# Fitting an antibody to thioredoxin

A tryptophan sits just ahead of the two catalytic cysteines of thioredoxin, a small protein that reduces disulfide bonds. Here an antibody Fv is modelled against that surface of a eukaryotic thioredoxin. All structures and binding effects are predictions, not experimental findings.

Target: MSVIHIKSAAEFDTYLSKGKCAVDFTAVWCGPCQFIGPKFDALSKKYTTIQFLKVDVDEVAEIAERLAISAMPTFCFFDNGQQSVSQLVGANEKELDRKLTELESS

Starting antibody: VH: QVQLVQSGAEVRKPGASTKVSCKASGYTFDNDAVHWVRQAPGQGLEWMGIIFIGDGSATYAQKLQGRVTMTRDTSTSTVYMELSSLRSEDTAVYYCAREDPVRRRERQQRAYWGQGTLVTVSS VL: QSVLTQPSSVSGTPGQRVTISCSGSSSNTEGIYFNWYQQLPGTAPKLLIYGNNKRYSGVPDRFSGSKSGTSASLAISGLQSEDEADYYCAALDTSTAQYVFGGGTKLTVL

Predicted structure:
Amino acid sequence: MSVIHIKSAAEFDTYLSKGKCAVDFTAVWCGPCQFIGPKFDALSKKYTTIQFLKVDVDEVAEIAERLAISAMPTFCFFDNGQQSVSQLVGANEKELDRKLTELESS
Amino acid sequence: QVQLVQSGAEVRKPGASTKVSCKASGYTFDNDAVHWVRQAPGQGLEWMGIIFIGDGSATYAQKLQGRVTMTRDTSTSTVYMELSSLRSEDTAVYYCAREDPVRRRERQQRAYWGQGTLVTVSS
Amino acid sequence: QSVLTQPSSVSGTPGQRVTISCSGSSSNTEGIYFNWYQQLPGTAPKLLIYGNNKRYSGVPDRFSGSKSGTSASLAISGLQSEDEADYYCAALDTSTAQYVFGGGTKLTVL
């Protein structure tokens, strides 16, 4: 699946209702975000049962506020709208991969 | 306050290796990224690579691939840059520079630089 | 992979506005996120501008950054003698995961 760049909260909620999602909360001005973003994209090809989403916190601030996203990058993991795997703060590819495996098998 | 303190100046022969350390203090050493940047005498800045402290993964400058290795030791809050097969053109001041996770509310990147380590390659 | 081109030097007199250009190669559109650094003689570089146009903490508002396509510009208004330094642009090329510095610009205050 391709990574979906979320444009609205309604779109975000629609994807969350459809099974397992991984979300990259990012900003264009966030240096660490720009280094790990391509690795998140590559992982979308490994975990084909998970829908990968990107949310720019300036473009869709409502989502970041609703989820209390305080630092970037932050990765969130949902199973039918429920956060069954704890979020990841920071640019840590190994931990990102591990949490995606956890989400896939939950 | 946040400080990055680098190891002292070195003199090395061509063909040898050097390993420069960068010790962090004044913050939690767990989820940041550290760049290494060098500057030959009278020249501009050259990026060498970045290491992510969380998993120890690194990306190196393409021109240095195969000669540079970056590692970290979380127990001592220290990152290392090792450059092998040294040449005279590797004579430079070597800097570490770190980035923290970016605070959304502040909308600000944090950046801190070490004092620099002069490595001189001569026979 | 990108090359960032800066003028080797610029000059101005106190009170003037000067600009320093930073041009990416015509084939490289991946230098989306420009930073600017100031380096005083004998010191480590200091971050001035990040994310194209955001001033780092403590940087006076007479420093500003902008981006146009694959190019960036640093402007310094109200030029002061302490602004005499070397200035570097830098950009992340996300397609190659390479961070690239420009060649640097020496600013002289006359």

At the outset, CDR-H3 reaches across target W29 and M72, while both antibody chains surround target F35. Numbering is sequential along each chain. Antibody residues are labelled heavy-chain or light-chain, and the residues they contact are the target's. Each trial modifies the parent, the best design so far.

## Heavy-chain P101L

Q: Heavy-chain P101, in CDR-H3, only grazes A71 and M72. What does leucine do here?

A: It is predicted to boost binding and is kept. The pose shifts, and leucine packs against C30, P32 and M72, with a backbone-to-backbone hydrogen bond to M72. Proline lacks an amide hydrogen, so replacing it may help backbone pairing as well as packing.

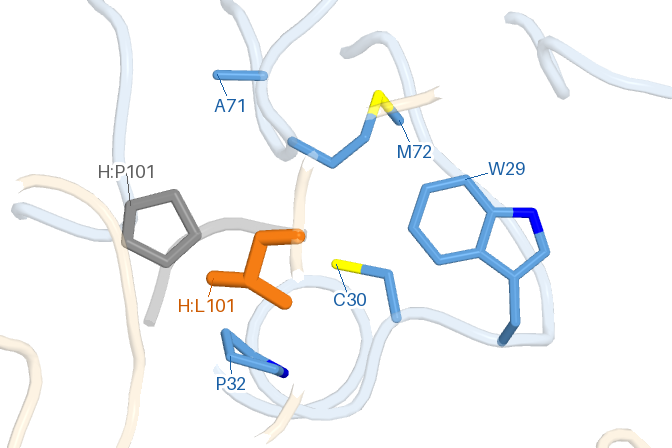
Heavy-chain P101L near target C30, P32 and M72, with the old side chain gray, the new orange and the target blue. Throughout, dashed lines are the polar contacts of just the one model drawn; the discussion ignores those that don't recur across predictions.

## Heavy-chain R105Y

Q: Heavy-chain R105, in CDR-H3, has no lasting target contact. Does tyrosine change anything?

A: Predicted binding is about level, so the parent stays. The pose shifts, but tyrosine finds no steady partner either.

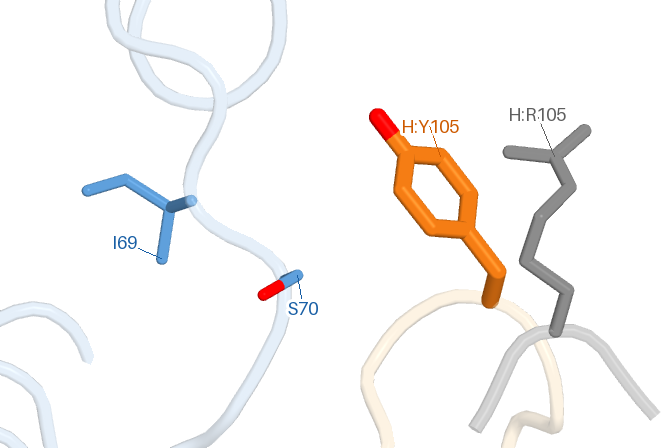
Heavy-chain R105Y near target I69 and S70, with the parent laid onto the new pose.

## Heavy-chain F52E

Q: Heavy-chain F52, in CDR-H2, rests against P32, F35 and A91. How does glutamate compare?

A: The modelled interaction gets much stronger, and this becomes the parent. Glutamate still touches P32 and A91 and adds a hydrogen bond to the A91 backbone. That bond, which a phenyl ring cannot supply, probably outweighs the lost F35 contact.

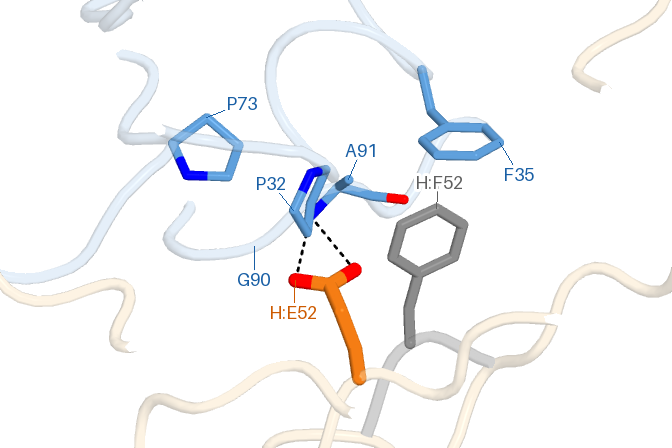
Heavy-chain F52E near target P32, F35 and A91.

## Heavy-chain S57F

Q: Heavy-chain S57, in CDR-H2, makes no consistent contact. What happens with phenylalanine?

A: Expected binding hardly moves, and the parent stays. The ring reaches A91, apparently to little benefit.

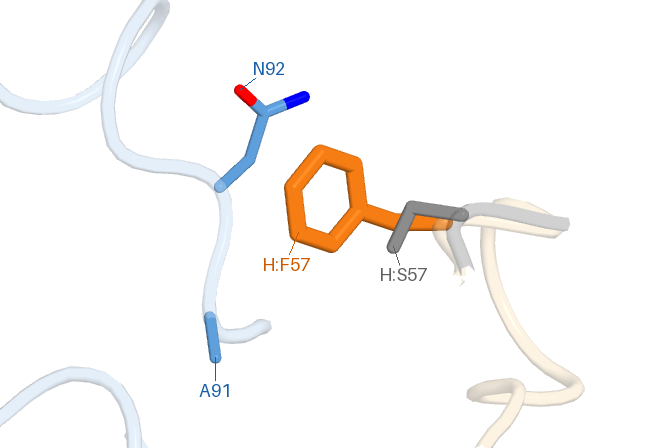
Heavy-chain S57F beside target A91 and N92.

## Light-chain Y50S

Q: Light-chain Y50, a framework residue, lies against V28 and W29. How does serine fare?

A: It is predicted to diminish binding sharply and is dropped. The pose shifts, and serine hydrogen-bonds to the W29 backbone. That bond seems a poor replacement for the ring's broad packing surface.

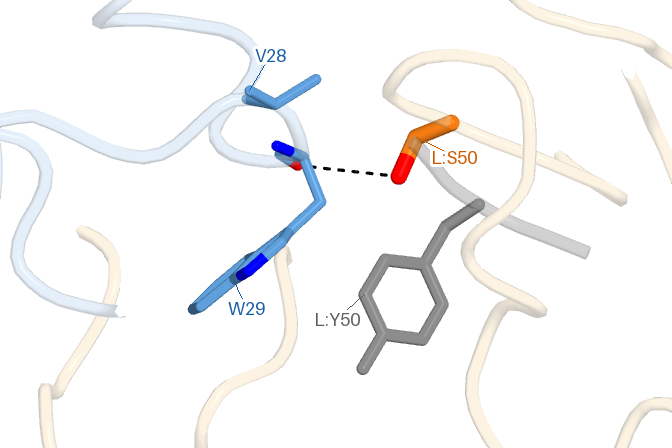
Light-chain Y50S beside target V28 and W29.

## Heavy-chain V102M

Q: Heavy-chain V102, in CDR-H3, brushes W29, S70 and A71. What about the longer methionine?

A: The variant is comparable by the score and is not kept. Methionine packs against S70 and A71, small residues that may offer little surface to bury.

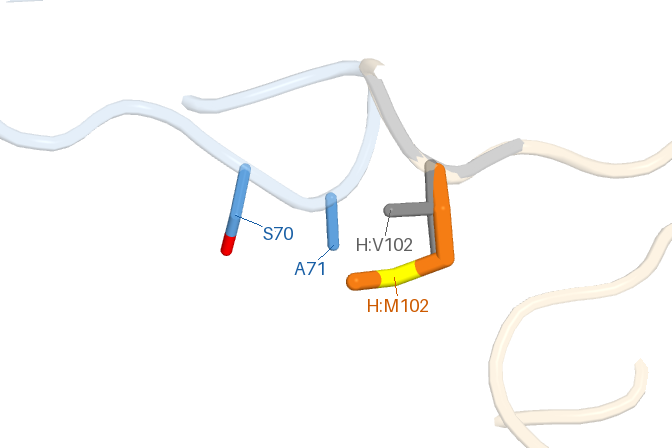
Heavy-chain V102M beside target S70 and A71.

## Heavy-chain R103G + light-chain Y33E + L92F

Q: Heavy-chain R103 touches V57 and A64 and bonds to the I69 and S70 backbones. Light-chain Y33 covers V28 and Q34, and light-chain L92 meets Q34 and F35. What if all three change?

A: The variant is a far poorer predicted binder and is discarded. It has no reliable pose, so no single substitution can be blamed.

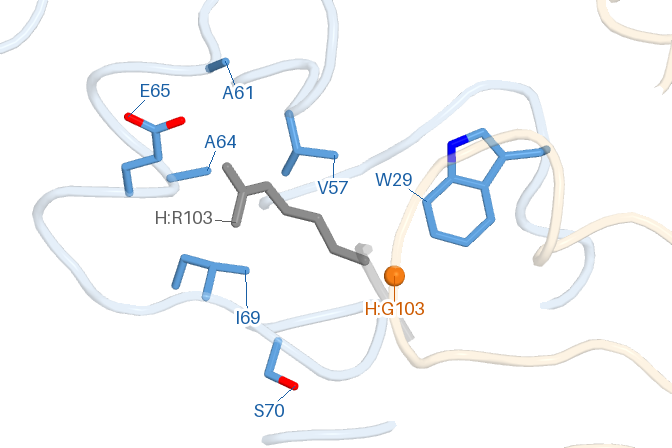
Heavy-chain R103G, laid onto the parent's pose, near target V57, A64, I69 and S70.

## Light-chain A97D

Q: Light-chain A97, in CDR-L3, touches F35. How does a negative charge sit here?

A: The variant is expected to be a stronger binder and becomes the parent. Aspartate keeps the F35 contact and forms a salt bridge with K39, the likely source of the gain.

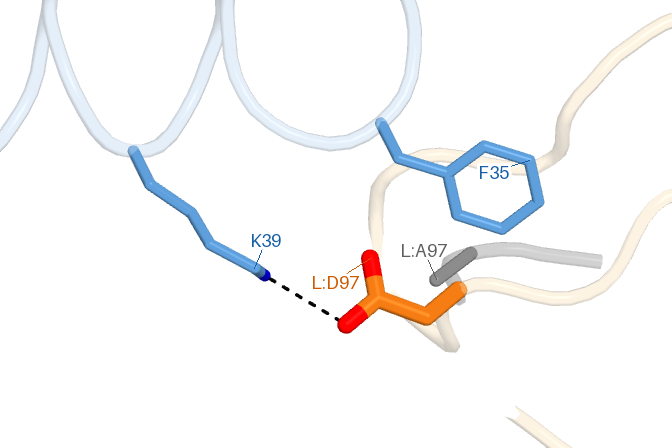
Light-chain A97D beside target F35 and K39.

## Heavy-chain E52F

Q: Heavy-chain E52 touches P32 and A91 and bonds to the A91 backbone. What if phenylalanine returns?

A: The modelled interaction gets weaker, so glutamate stays. The ring contacts only P32, supporting the idea that the A91 bond matters.

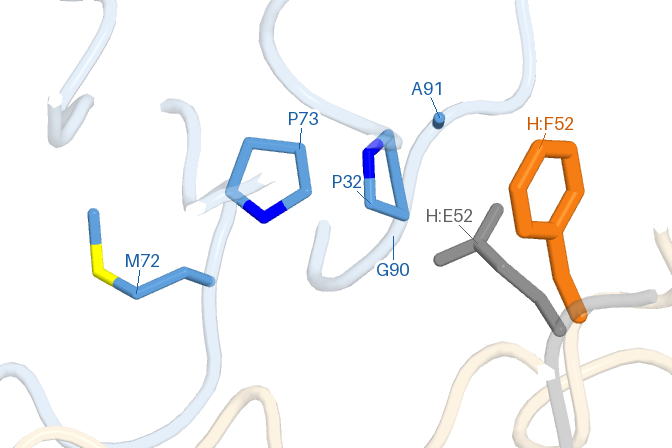
Heavy-chain E52F near target P32 and A91.

## Heavy-chain N31F

Q: Heavy-chain N31, in CDR-H1, rests on A71. What does an aromatic ring do?

A: Predicted binding is essentially unchanged, and the parent stays. Phenylalanine touches V89 as well as A71, but the contacts do not explain why this brings no gain.

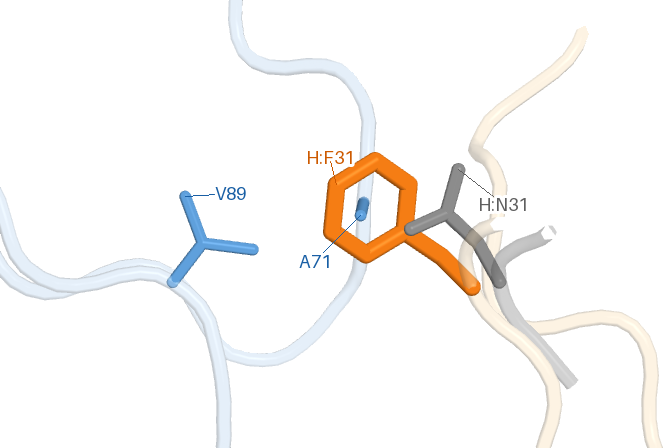
Heavy-chain N31F beside target A71 and V89.

## Heavy-chain E52N + E99H + light-chain K54M

Q: Heavy-chain E52 and E99 bond to the backbones of A91 and G31, respectively, while light-chain K54 touches V28. What comes of replacing them?

A: The variant is far inferior by the score, lacks a dependable pose and is dropped. Disturbing both backbone bonds may be responsible, though the effects cannot be separated.

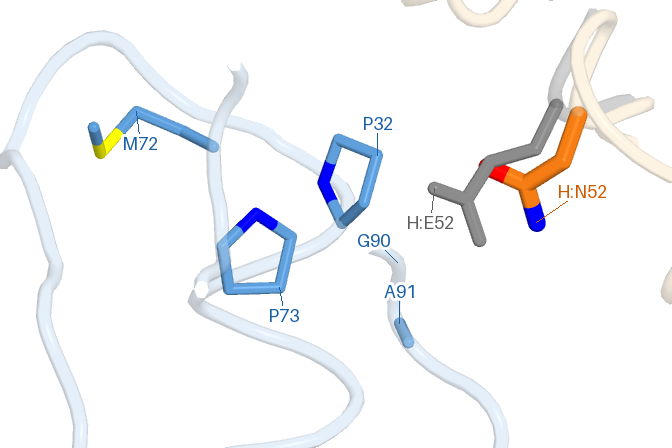
Heavy-chain E52N, laid onto the parent's pose, near target P32 and A91.

## Heavy-chain A33V + I50Y + light-chain T94M

Q: Heavy-chain A33 meets P32, heavy-chain I50 meets P32 and F35, and light-chain T94 meets P38. How do larger side chains fare?

A: Together they are predicted to diminish binding greatly and are rejected. No trustworthy pose emerges, so crowding around target P32 is only a guess.

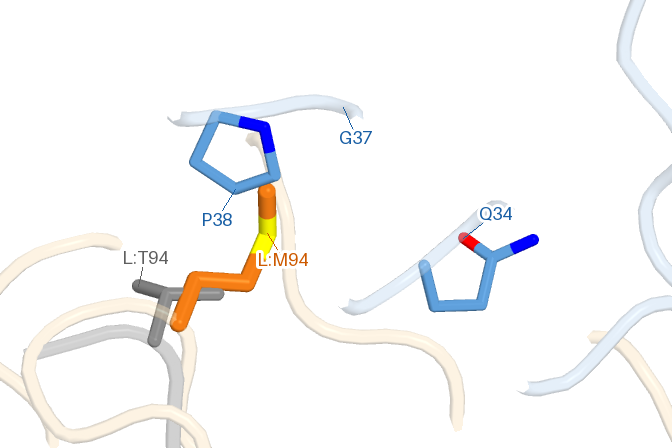
Light-chain T94M, laid onto the parent's pose, near target Q34 and P38.

## Heavy-chain D30T + S57F + light-chain F34V

Q: These positions, in CDR-H1, CDR-H2 and CDR-L1, lack steady target contacts. Does substituting them matter?

A: The modelled interaction is about as strong, and the parent stays. Of the three, only heavy-chain F57 reaches the target, at A91 and N92, again without evident benefit.

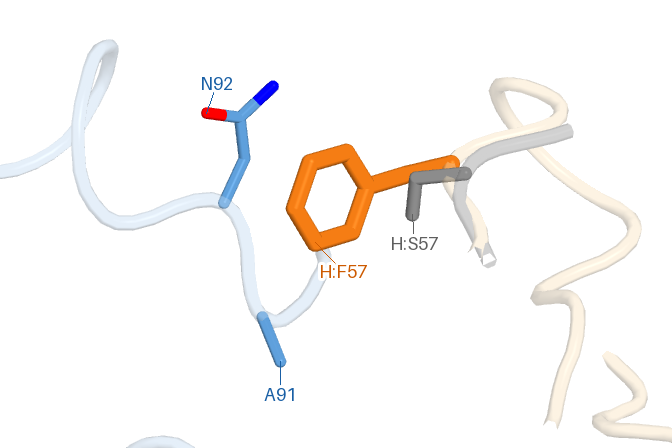
Heavy-chain S57F near target A91 and N92.

## Heavy-chain G54V + S57F + Q109K

Q: Heavy-chain G54 and S57 in CDR-H2, and heavy-chain Q109 in CDR-H3, have no lasting contacts in the parent. What do valine, phenylalanine and lysine do?

A: They give a better predicted binder, and all are kept. Valine meets V89, phenylalanine meets N92, and lysine lies against W29 and hydrogen-bonds to its backbone. Since heavy-chain S57F is neutral alone, the other two may matter more, but neither is tested separately.

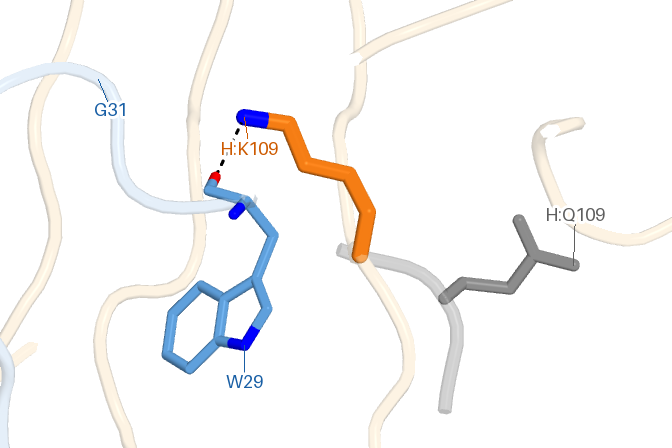
Heavy-chain Q109K near target W29 and G31, with the previous parent laid onto the new pose.

## Heavy-chain R103L + R107P + light-chain D97S

Q: Heavy-chain R103 contacts V57, A64, I69 and S70, while heavy-chain R107 and light-chain D97 form salt bridges with D58 and K39, respectively. What happens without these charges?

A: Expected binding is much the same, and the parent stays. Leucine packs against V57, I69 and S70 and preserves the S70 backbone pairing, serine hydrogen-bonds to K39, and proline loses D58. The new contacts may offset the missing salt bridges.

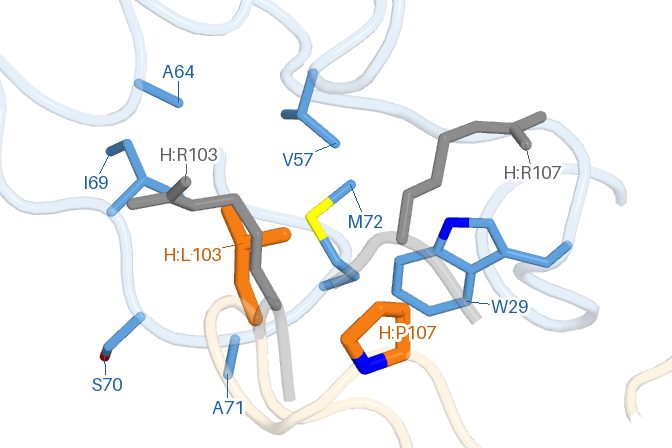
Heavy-chain R103L + R107P with target V57, I69 and S70.

## Heavy-chain F57T

Q: Heavy-chain F57 leans on N92. How does threonine compare?

A: The two are roughly equal by the score, so phenylalanine stays. Threonine only skims A91 and N92, suggesting that the ring contributes little.

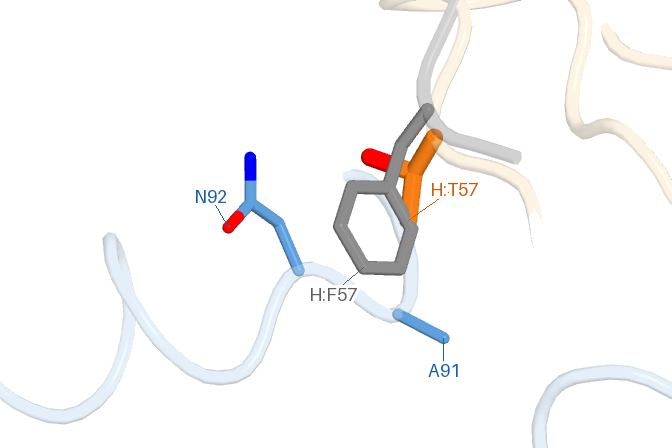
Heavy-chain F57T beside target A91 and N92.

## Heavy-chain E52G + T59S + L101E

Q: Heavy-chain E52 and L101 both touch P32 and bond to the A91 and M72 backbones, respectively, while heavy-chain T59 grazes F35. What follows from changing all three?

A: The variant is expected to be a much weaker binder and is dropped. Its pose is uncertain. Deleting one glutamate and placing another against nonpolar P32 could both contribute.

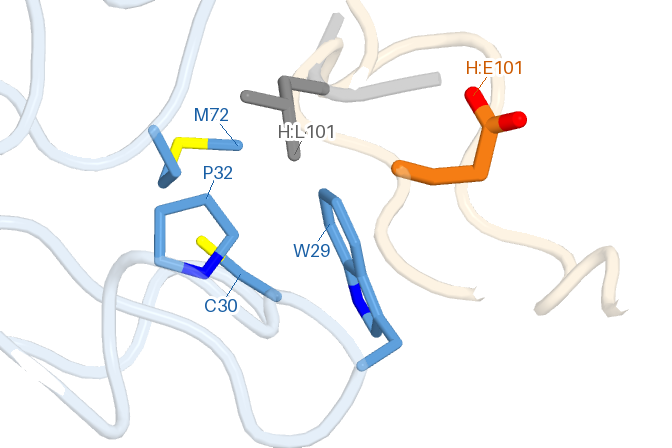
Heavy-chain L101E near target C30, P32 and M72.

## Heavy-chain E52F + R107K + light-chain G31S

Q: Heavy-chain E52 contacts P32, G90 and A91, heavy-chain R107 pairs with D58, and light-chain G31 has no steady partner. How does this combination fare?

A: The modelled interaction gets far weaker, and the parent stays. Phenylalanine loses the A91 hydrogen bond, lysine touches D58 without a salt bridge, and serine finds no partner. Heavy-chain E52F, unfavorable alone, probably explains part of the drop.

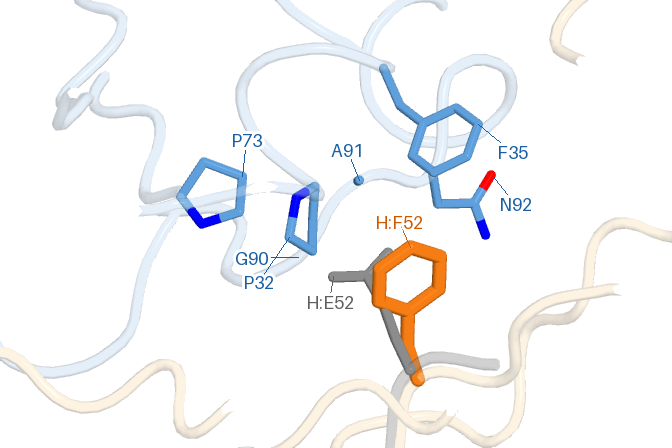
Heavy-chain E52F near target P32, G90 and A91.

## The resulting design

The best design carries heavy-chain F52E + G54V + S57F + P101L + Q109K and light-chain A97D. It is a far better predicted binder than the start, with a confidently modelled interface.

Final antibody: VH: QVQLVQSGAEVRKPGASTKVSCKASGYTFDNDAVHWVRQAPGQGLEWMGIIEIVDGFATYAQKLQGRVTMTRDTSTSTVYMELSSLRSEDTAVYYCAREDLVRRRERQKRAYWGQGTLVTVSS VL: QSVLTQPSSVSGTPGQRVTISCSGSSSNTEGIYFNWYQQLPGTAPKLLIYGNNKRYSGVPDRFSGSKSGTSASLAISGLQSEDEADYYCAALDTSTDQYVFGGGTKLTVL

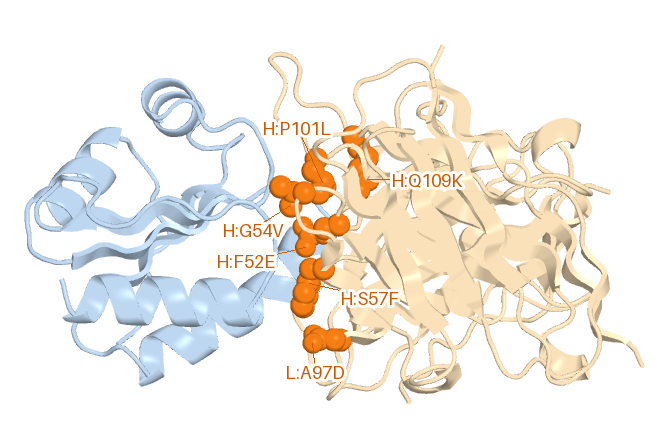
The final complex, with the target pale blue, the antibody pale orange and substituted side chains as orange spheres.

## What this thioredoxin wants

The predictions favor hydrogen bonds to the target's backbone, supported by packing around P32. The clearest preferences are glutamate at heavy-chain 52, bonding to A91, leucine at heavy-chain 101, pairing with M72, and tyrosine at light-chain 50, against W29.

A polar partner for K39 at light-chain 97 also appears useful. Heavy-chain V54 and K109 are favored as part of a group, while heavy-chain 31, 57, 102 and 105 tolerate the substitutions tried without gain.

The models argue against phenylalanine at heavy-chain 52 and serine at light-chain 50. They also mostly disfavor replacing several established contacts at once, including enlarging the side chains facing target P32, F35 and P38 together.